Interviewer: The target is a NAC domain-containing protein from Rosoideae, with this sequence: MELGYPVGVRFHPLDHELVAYYLHKRAVMGDQFRPNVVSDCPDFYGEKEPWVIWDMYGGGGGESNKVEALYFFAHRKKLNPTAKRFDRKVGSGTWSGESSKEVYNTSTTTHGKSVVIGISRHFRYEGGCDSHHNGAWLMQEYQMTENDTTVLCTLRKNSRKLPPPTTPTANVIKER

The starting design is a 64-residue minibinder: SNEEFLRALLELVRRMAARAAASRGGDEVSREDFEQVVEEFEHHFRIDDEELARRFLEELRRLQ

Backbone model:
Amino acid sequence: MELGYPVGVRFHPLDHELVAYYLHKRAVMGDQFRPNVVSDCPDFYGEKEPWVIWDMYGGGGGESNKVEALYFFAHRKKLNPTAKRFDRKVGSGTWSGESSKEVYNTSTTTHGKSVVIGISRHFRYEGGCDSHHNGAWLMQEYQMTENDTTVLCTLRKNSRKLPPPTTPTANVIKER
Amino acid sequence: SNEEFLRALLELVRRMAARAAASRGGDEVSREDFEQVVEEFEHHFRIDDEELARRFLEELRRLQ
């Protein structure tokens, strides 16, 4: 895991770049498209807590190697085979929806030629057993308009709600 | 220092290129692997110091 960038450097793609380039190439090329900057995390909506995922993929560097966000290819899963809604469970909590917006094929509106190419949804981690982390993690989920299961997820800390780093009391909540 | 910064970026590039080679099942970094990394840096990365960004990108192109 070679994560963490020198101070003054960040990977900062625009919404349309995430959809039109990264998601699109993944949809076309499948697993053969493996960019350096987007990791495969098929179990992103699974048993691991956001901070575990963050540390596993190199987000936990020191101050000199601050990472603003991590980027993942993932698959959404339905609540059951016939559901129209997706299960966004993560660890002991869930990704709770805050907003959504359409993603257009350019960062600026073009005269009558802008096309919706995807949807971006914003989420916050809520309902987990470790209350220090509730509200402390933000996620953006990107999808193409015609593909509702393959997504690109961004993960970042909510700097206004960050828990204390490395606290021994983090184990006081032993529920599953 | 500017030199330490440029060295750190070049090391990051080398690591990214090695990862690209590994992803395609290769043992050695190819020209295409470096070109992929350069494309990612030119379009999707942001380097705050504009002069260092220019020098870095010039150095990357010379290494291809």

Where do they meet?

Designer: The binder's first helix lies against target Y5, P6, V9, R34 and N36, and its second reaches target Y21 and Y22. A short binder strand and its flanking residues make backbone hydrogen bonds to target G8, R10 and H12. All structures and outcomes here are computed, not measured in an assay.

Interviewer: The first candidate is R46I, in the binder's strand. The arginine shares a backbone hydrogen bond with target R10 and rests against it, bringing like charges together. Should I expect a boost in binding?

Designer: No, expect about the same binding, so the starting design stays. Isoleucine keeps the backbone bond and packs against target R10 and H12. Removing the charge repulsion is apparently not enough by itself.

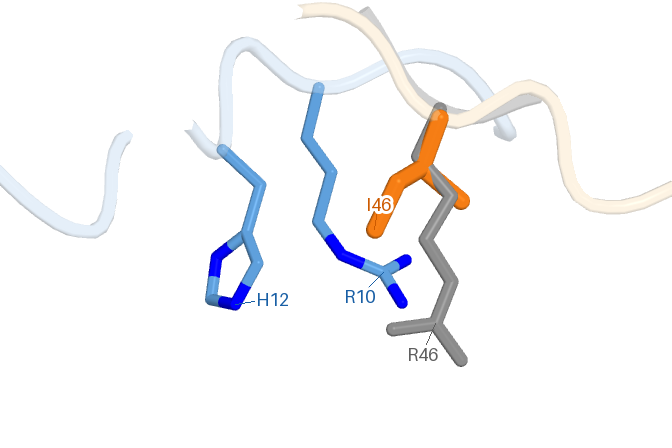
Binder substitution R46I beside target R10 and H12, with the old side chain gray, the new one orange and target residues blue. Here and below, any dashes link polar atoms that lie close in one sampled model; only those that persist from model to model count as bonds in the text.

Interviewer: Binder A20, in the first helix, has no consistent contact with the target. Should A20L go into the affinity-maturation round?

Designer: Yes, it is predicted to boost binding, and it carries forward. Leucine only grazes target R34 and N36, but binder M16 and R19 now reach target L3. The benefit may come indirectly, from how the helix settles.

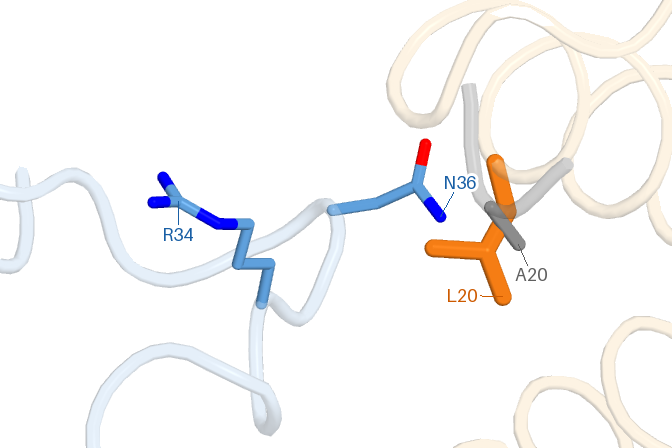
Binder substitution A20L, with target R34 and N36.

Interviewer: L20D replaces that leucine, with its light touch on target R34 and N36. Is it a gain-of-affinity substitution?

Designer: No, predicted affinity falls, and leucine stays. The binder can no longer be placed reliably, so there are no contacts to interpret. Aspartate is a poor helix former, which may outweigh any attraction to target R34.

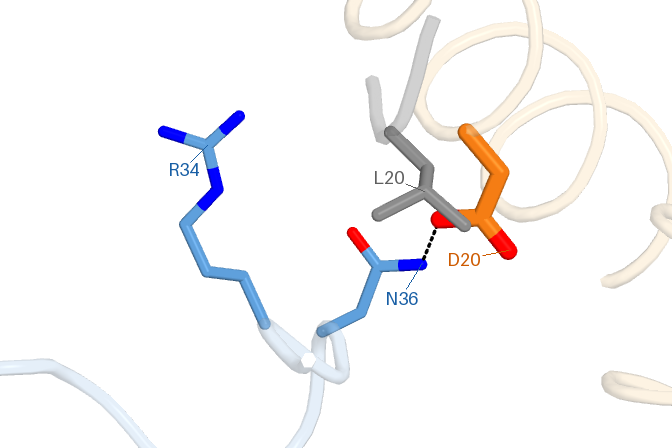
Binder substitution L20D, with target R34 and N36.

Interviewer: Binder R46 still lies against target R10 and bonds to its backbone. Does R46D outperform the best design so far?

Designer: Yes, it is predicted to, and it joins A20L. Aspartate keeps the backbone bond, forms a salt bridge with target R10, and adds packing and a hydrogen bond with target H12. A negative charge plausibly suits this pair better than a positive one.

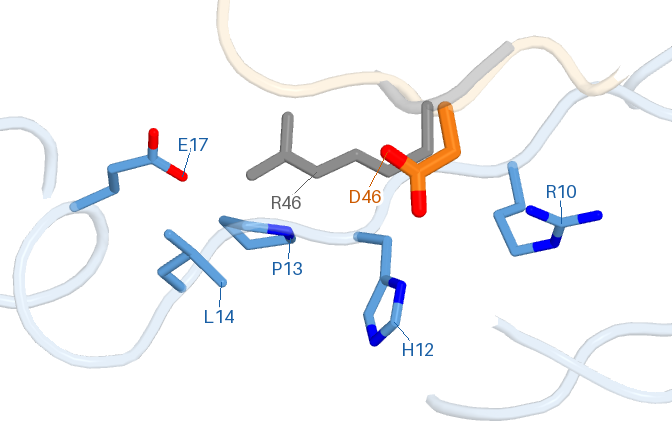
Binder substitution R46D, with target R10, H12, P13, L14 and E17.

Interviewer: In the first helix, binder L9 sits against target P6 and V9. Should I expect L9K to boost binding?

Designer: No, expect a steep decline, so leucine remains. No dependable bound arrangement emerges. Those target residues are nonpolar, and lysine probably brings a charge into a patch that cannot compensate for its loss of water.

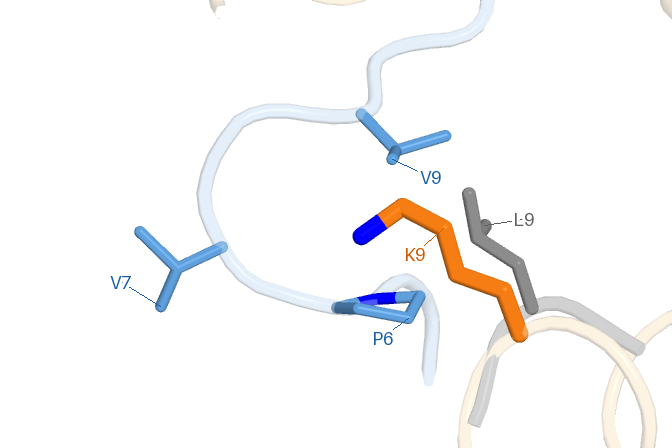
Binder substitution L9K, with target P6, V7 and V9.

Interviewer: Binder E39, in the second helix, contacts target Y21. Should E39F go into the maturation round?

Designer: Yes, the predicted boost is large, and it is kept alongside A20L and R46D. Phenylalanine also contacts target Y21, while binder E40 gains a hydrogen bond to that tyrosine and packs against both it and target Y22. An aromatic ring likely fits the tyrosine better and helps seat the neighboring glutamate.

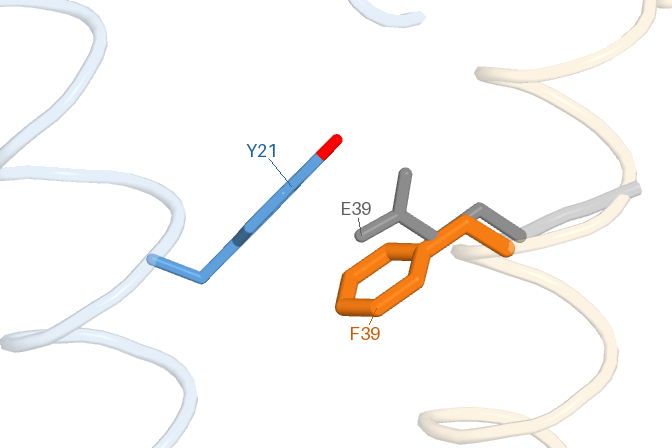
Binder substitution E39F, with target Y21.

Interviewer: With binder F39 now resting on target Y21, is F39L a gain-of-affinity substitution?

Designer: No, it reduces modelled affinity, so phenylalanine stays. Leucine still meets target Y21, but binder E40 loses its hydrogen bond there. Being hydrophobic seems to be only part of the requirement; the ring's size or flatness may matter too.

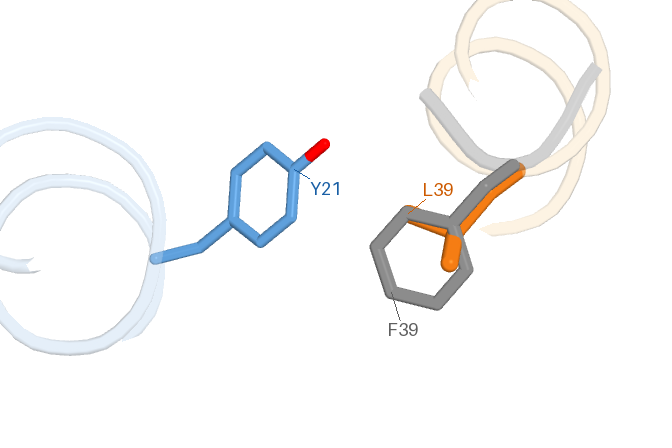
Binder substitution F39L, with target Y21.

Interviewer: Binder F45, in the strand, nestles among target Y5, R10, F11 and V37. Does F45K outperform the best design so far?

Designer: No, it is predicted to underperform badly and is dropped. Its position on the target becomes uncertain. The likely cause is a flexible, charged side chain entering a largely hydrophobic pocket.

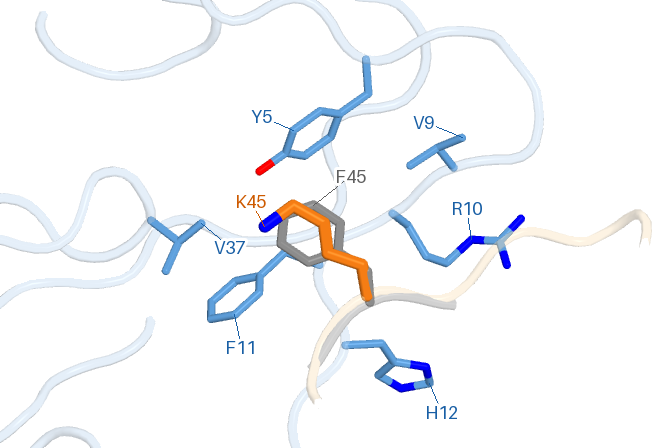
Binder substitution F45K, with target Y5, V9, R10, F11, H12 and V37.

Interviewer: Binder D46 has a salt bridge to target R10 and a hydrogen bond to target H12. Should I expect a boost from D46I?

Designer: No, expect little change, and aspartate stays. Isoleucine loses those two interactions but retains the backbone bond and packing against both residues. Since it also tied with arginine in the starting design, it may fall between the two. The contacts don't fully explain this, but the salt bridge looks dispensable.

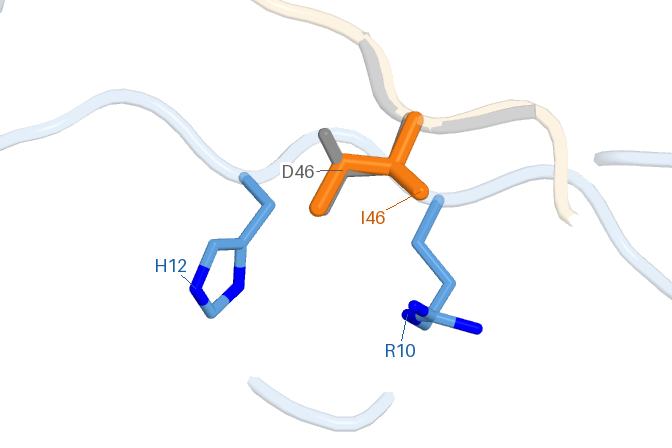
Binder substitution D46I, with target R10 and H12.

Interviewer: Next along the strand, binder I47 touches target V9. Does I47Q belong in the maturation round?

Designer: No, it is predicted to undermine binding. Glutamine still touches target V9, but binder L9 loses that contact, binder M16 leaves target L3, and the salt bridge from binder D46 to target R10 breaks. A polar residue here may unsettle both the strand and the first helix.

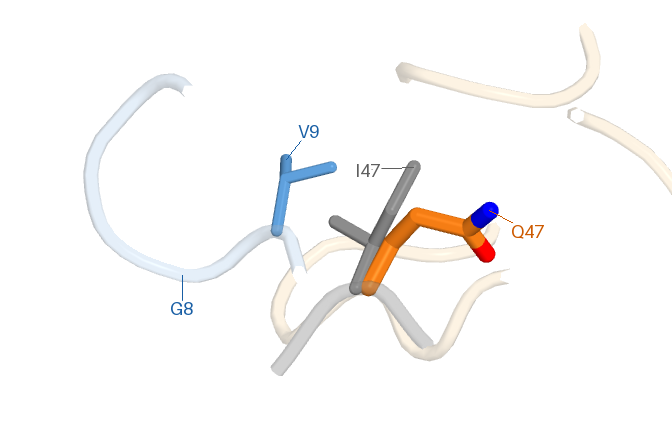
Binder substitution I47Q, with target G8 and V9.

Interviewer: In the second helix, binder E40 hydrogen-bonds to target Y21 and lies against target Y21 and Y22. Is E40R a gain-of-affinity substitution?

Designer: No, computed affinity drops sharply, so glutamate stays. Arginine offers a hydrogen bond to target Y21 but loses the packing on both tyrosines. Binder M16 and R19 also part from target L3, and the methionine from target N36. The longer, oppositely charged side chain may shift the whole binder.

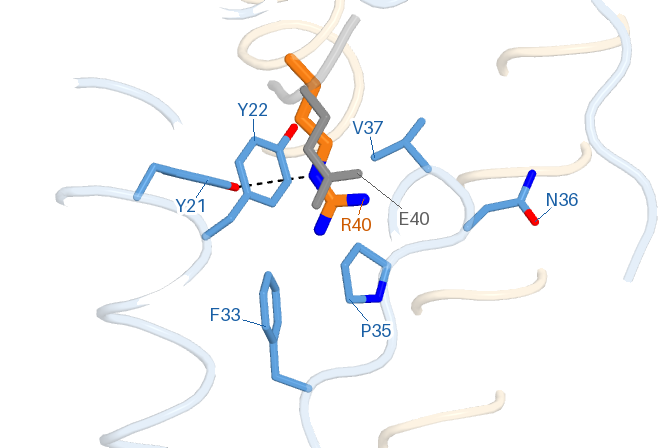
Binder substitution E40R, with target Y21, Y22, F33, P35, N36 and V37.

Interviewer: A helical turn earlier, binder Q36 contacts target F33. Does the Q36Y candidate outperform the best design so far?

Designer: No, it is predicted to fall far behind and is set aside. Tyrosine reaches both target F33 and Y21, but binder E40 loses its packing on target Y21 and Y22, and its hydrogen bond switches to the latter. The new ring probably crowds out a more useful interaction.

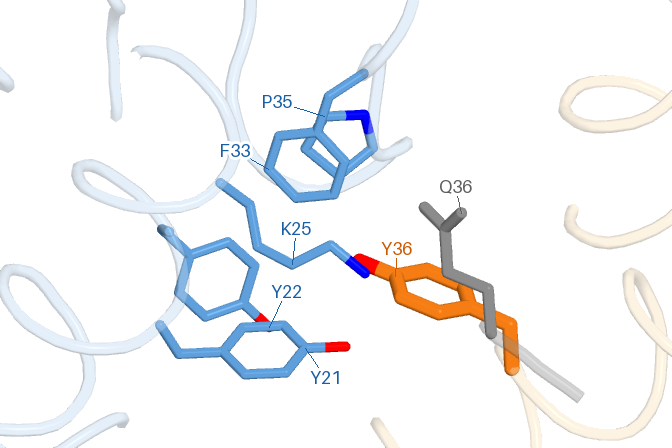
Binder substitution Q36Y, with target Y21, Y22, K25, F33 and P35.

Interviewer: Back to binder F39, against target Y21. Should I expect F39N to boost binding?

Designer: No, expect a large decline; phenylalanine is retained. Asparagine hardly reaches target Y21. Packing is also lost between binder Q36 and target F33, binder E40 and target Y21, and binder H44 and target P13. Together with glutamate and leucine, this suggests the position needs a broad nonpolar surface.

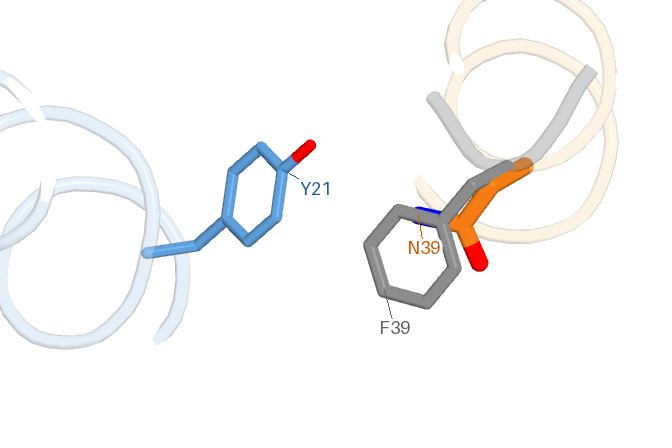
Binder substitution F39N, with target Y21.

Interviewer: Binder F41, also in the second helix, just brushes target V9. Should F41P go into the maturation round?

Designer: No, it is expected to undermine binding severely, and no trustworthy placement is found. Proline lacks the backbone hydrogen that a helix uses for bonding, so the damage probably lies in the binder's own fold.

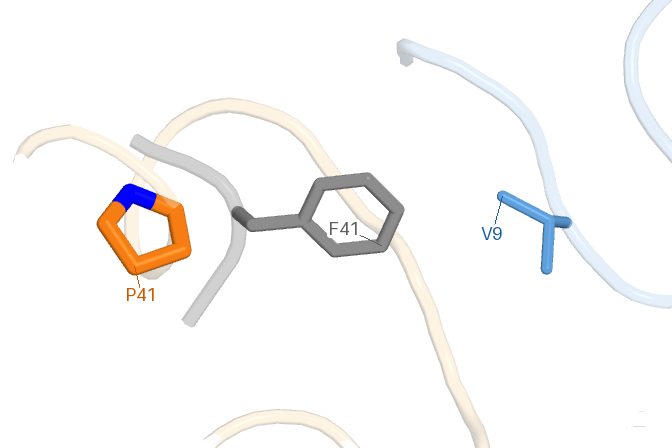
Binder substitution F41P, with target V9.

Interviewer: Binder E40 still has its hydrogen bond to target Y21 and its packing on both target tyrosines. Is E40Y a gain-of-affinity substitution?

Designer: No, predicted affinity is much lower, and glutamate remains. The new ring lies against target Y22 and V37, giving up target Y21, while binder Q36 loses target F33. As with arginine, a bulkier residue seems unable to reproduce glutamate's combination of bonding and packing.

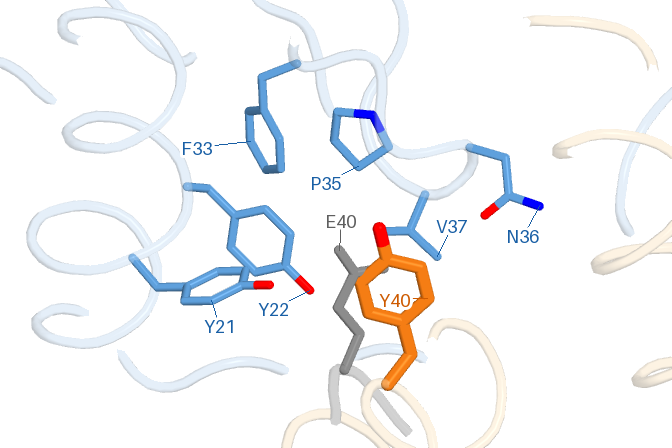
Binder substitution E40Y, with target Y21, Y22, F33, P35, N36 and V37.

Interviewer: F45M changes the strand residue that sits among target Y5, R10, F11 and V37. Does it outperform the best design so far?

Designer: No, it underperforms in the predictions and isn't kept. Methionine reaches only target Y5 and F11. Binder Q36 also loses target F33, and binder E40 loses target Y21. Methionine is nonpolar, which may explain why it costs less than lysine, but it seems to fill the pocket less fully than the ring.

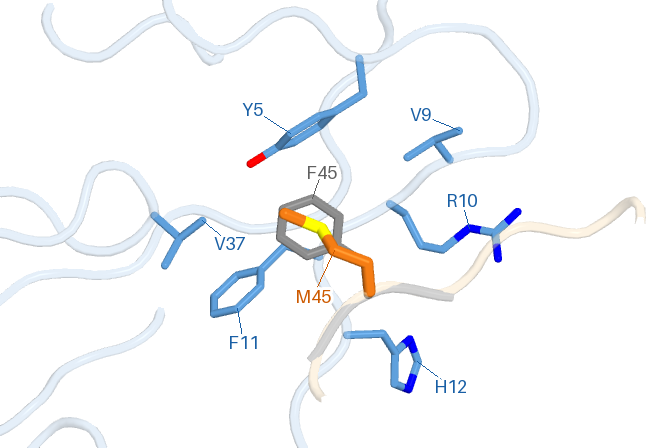
Binder substitution F45M, with target Y5, V9, R10, F11, H12 and V37.

Interviewer: Which design comes out best overall?

Designer: The one carrying A20L, E39F and R46D. It is predicted to bind far better than the start, with a confidently modelled interface. Its sequence is: SNEEFLRALLELVRRMAARLAASRGGDEVSREDFEQVVFEFEHHFDIDDEELARRFLEELRRLQ

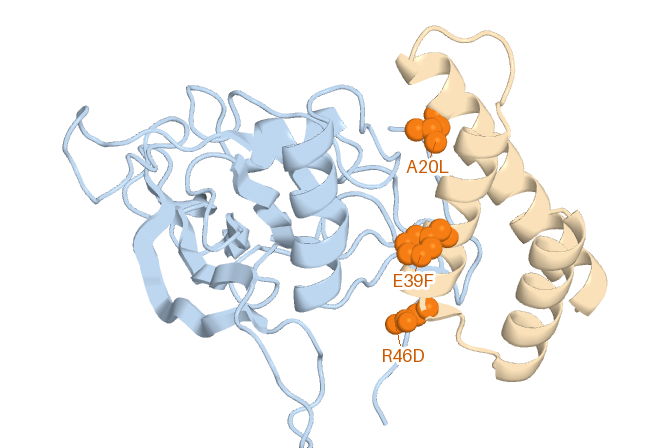
The whole final complex, with the target pale blue, the binder pale orange and the side chains changed by A20L, E39F and R46D as orange spheres.

Interviewer: So what does this target want from a binder?

Designer: The predictions favor a strand paired with the target's backbone, with aromatic binder F45 in the pocket by target Y5 and F11. They favor nonpolar side chains at binder L9 and I47, both against target V9. Binder position 46 is more tolerant: aspartate is preferred to arginine beside target R10, though isoleucine comes out about level with either.

At target Y21 and Y22, they favor an aromatic ring at binder 39 and glutamate at binder 40, with glutamine rather than tyrosine at binder 36. Leucine is favored at binder 20 despite little direct contact. Binder H44 and D48 make hydrogen bonds on either side of the strand, but no candidate tests their importance.

The predictions argue against charged or polar residues at the hydrophobic contacts, aspartate at binder 20, proline within the second helix, and extra bulk at binder 36 or 40, where a new contact can displace a more useful one.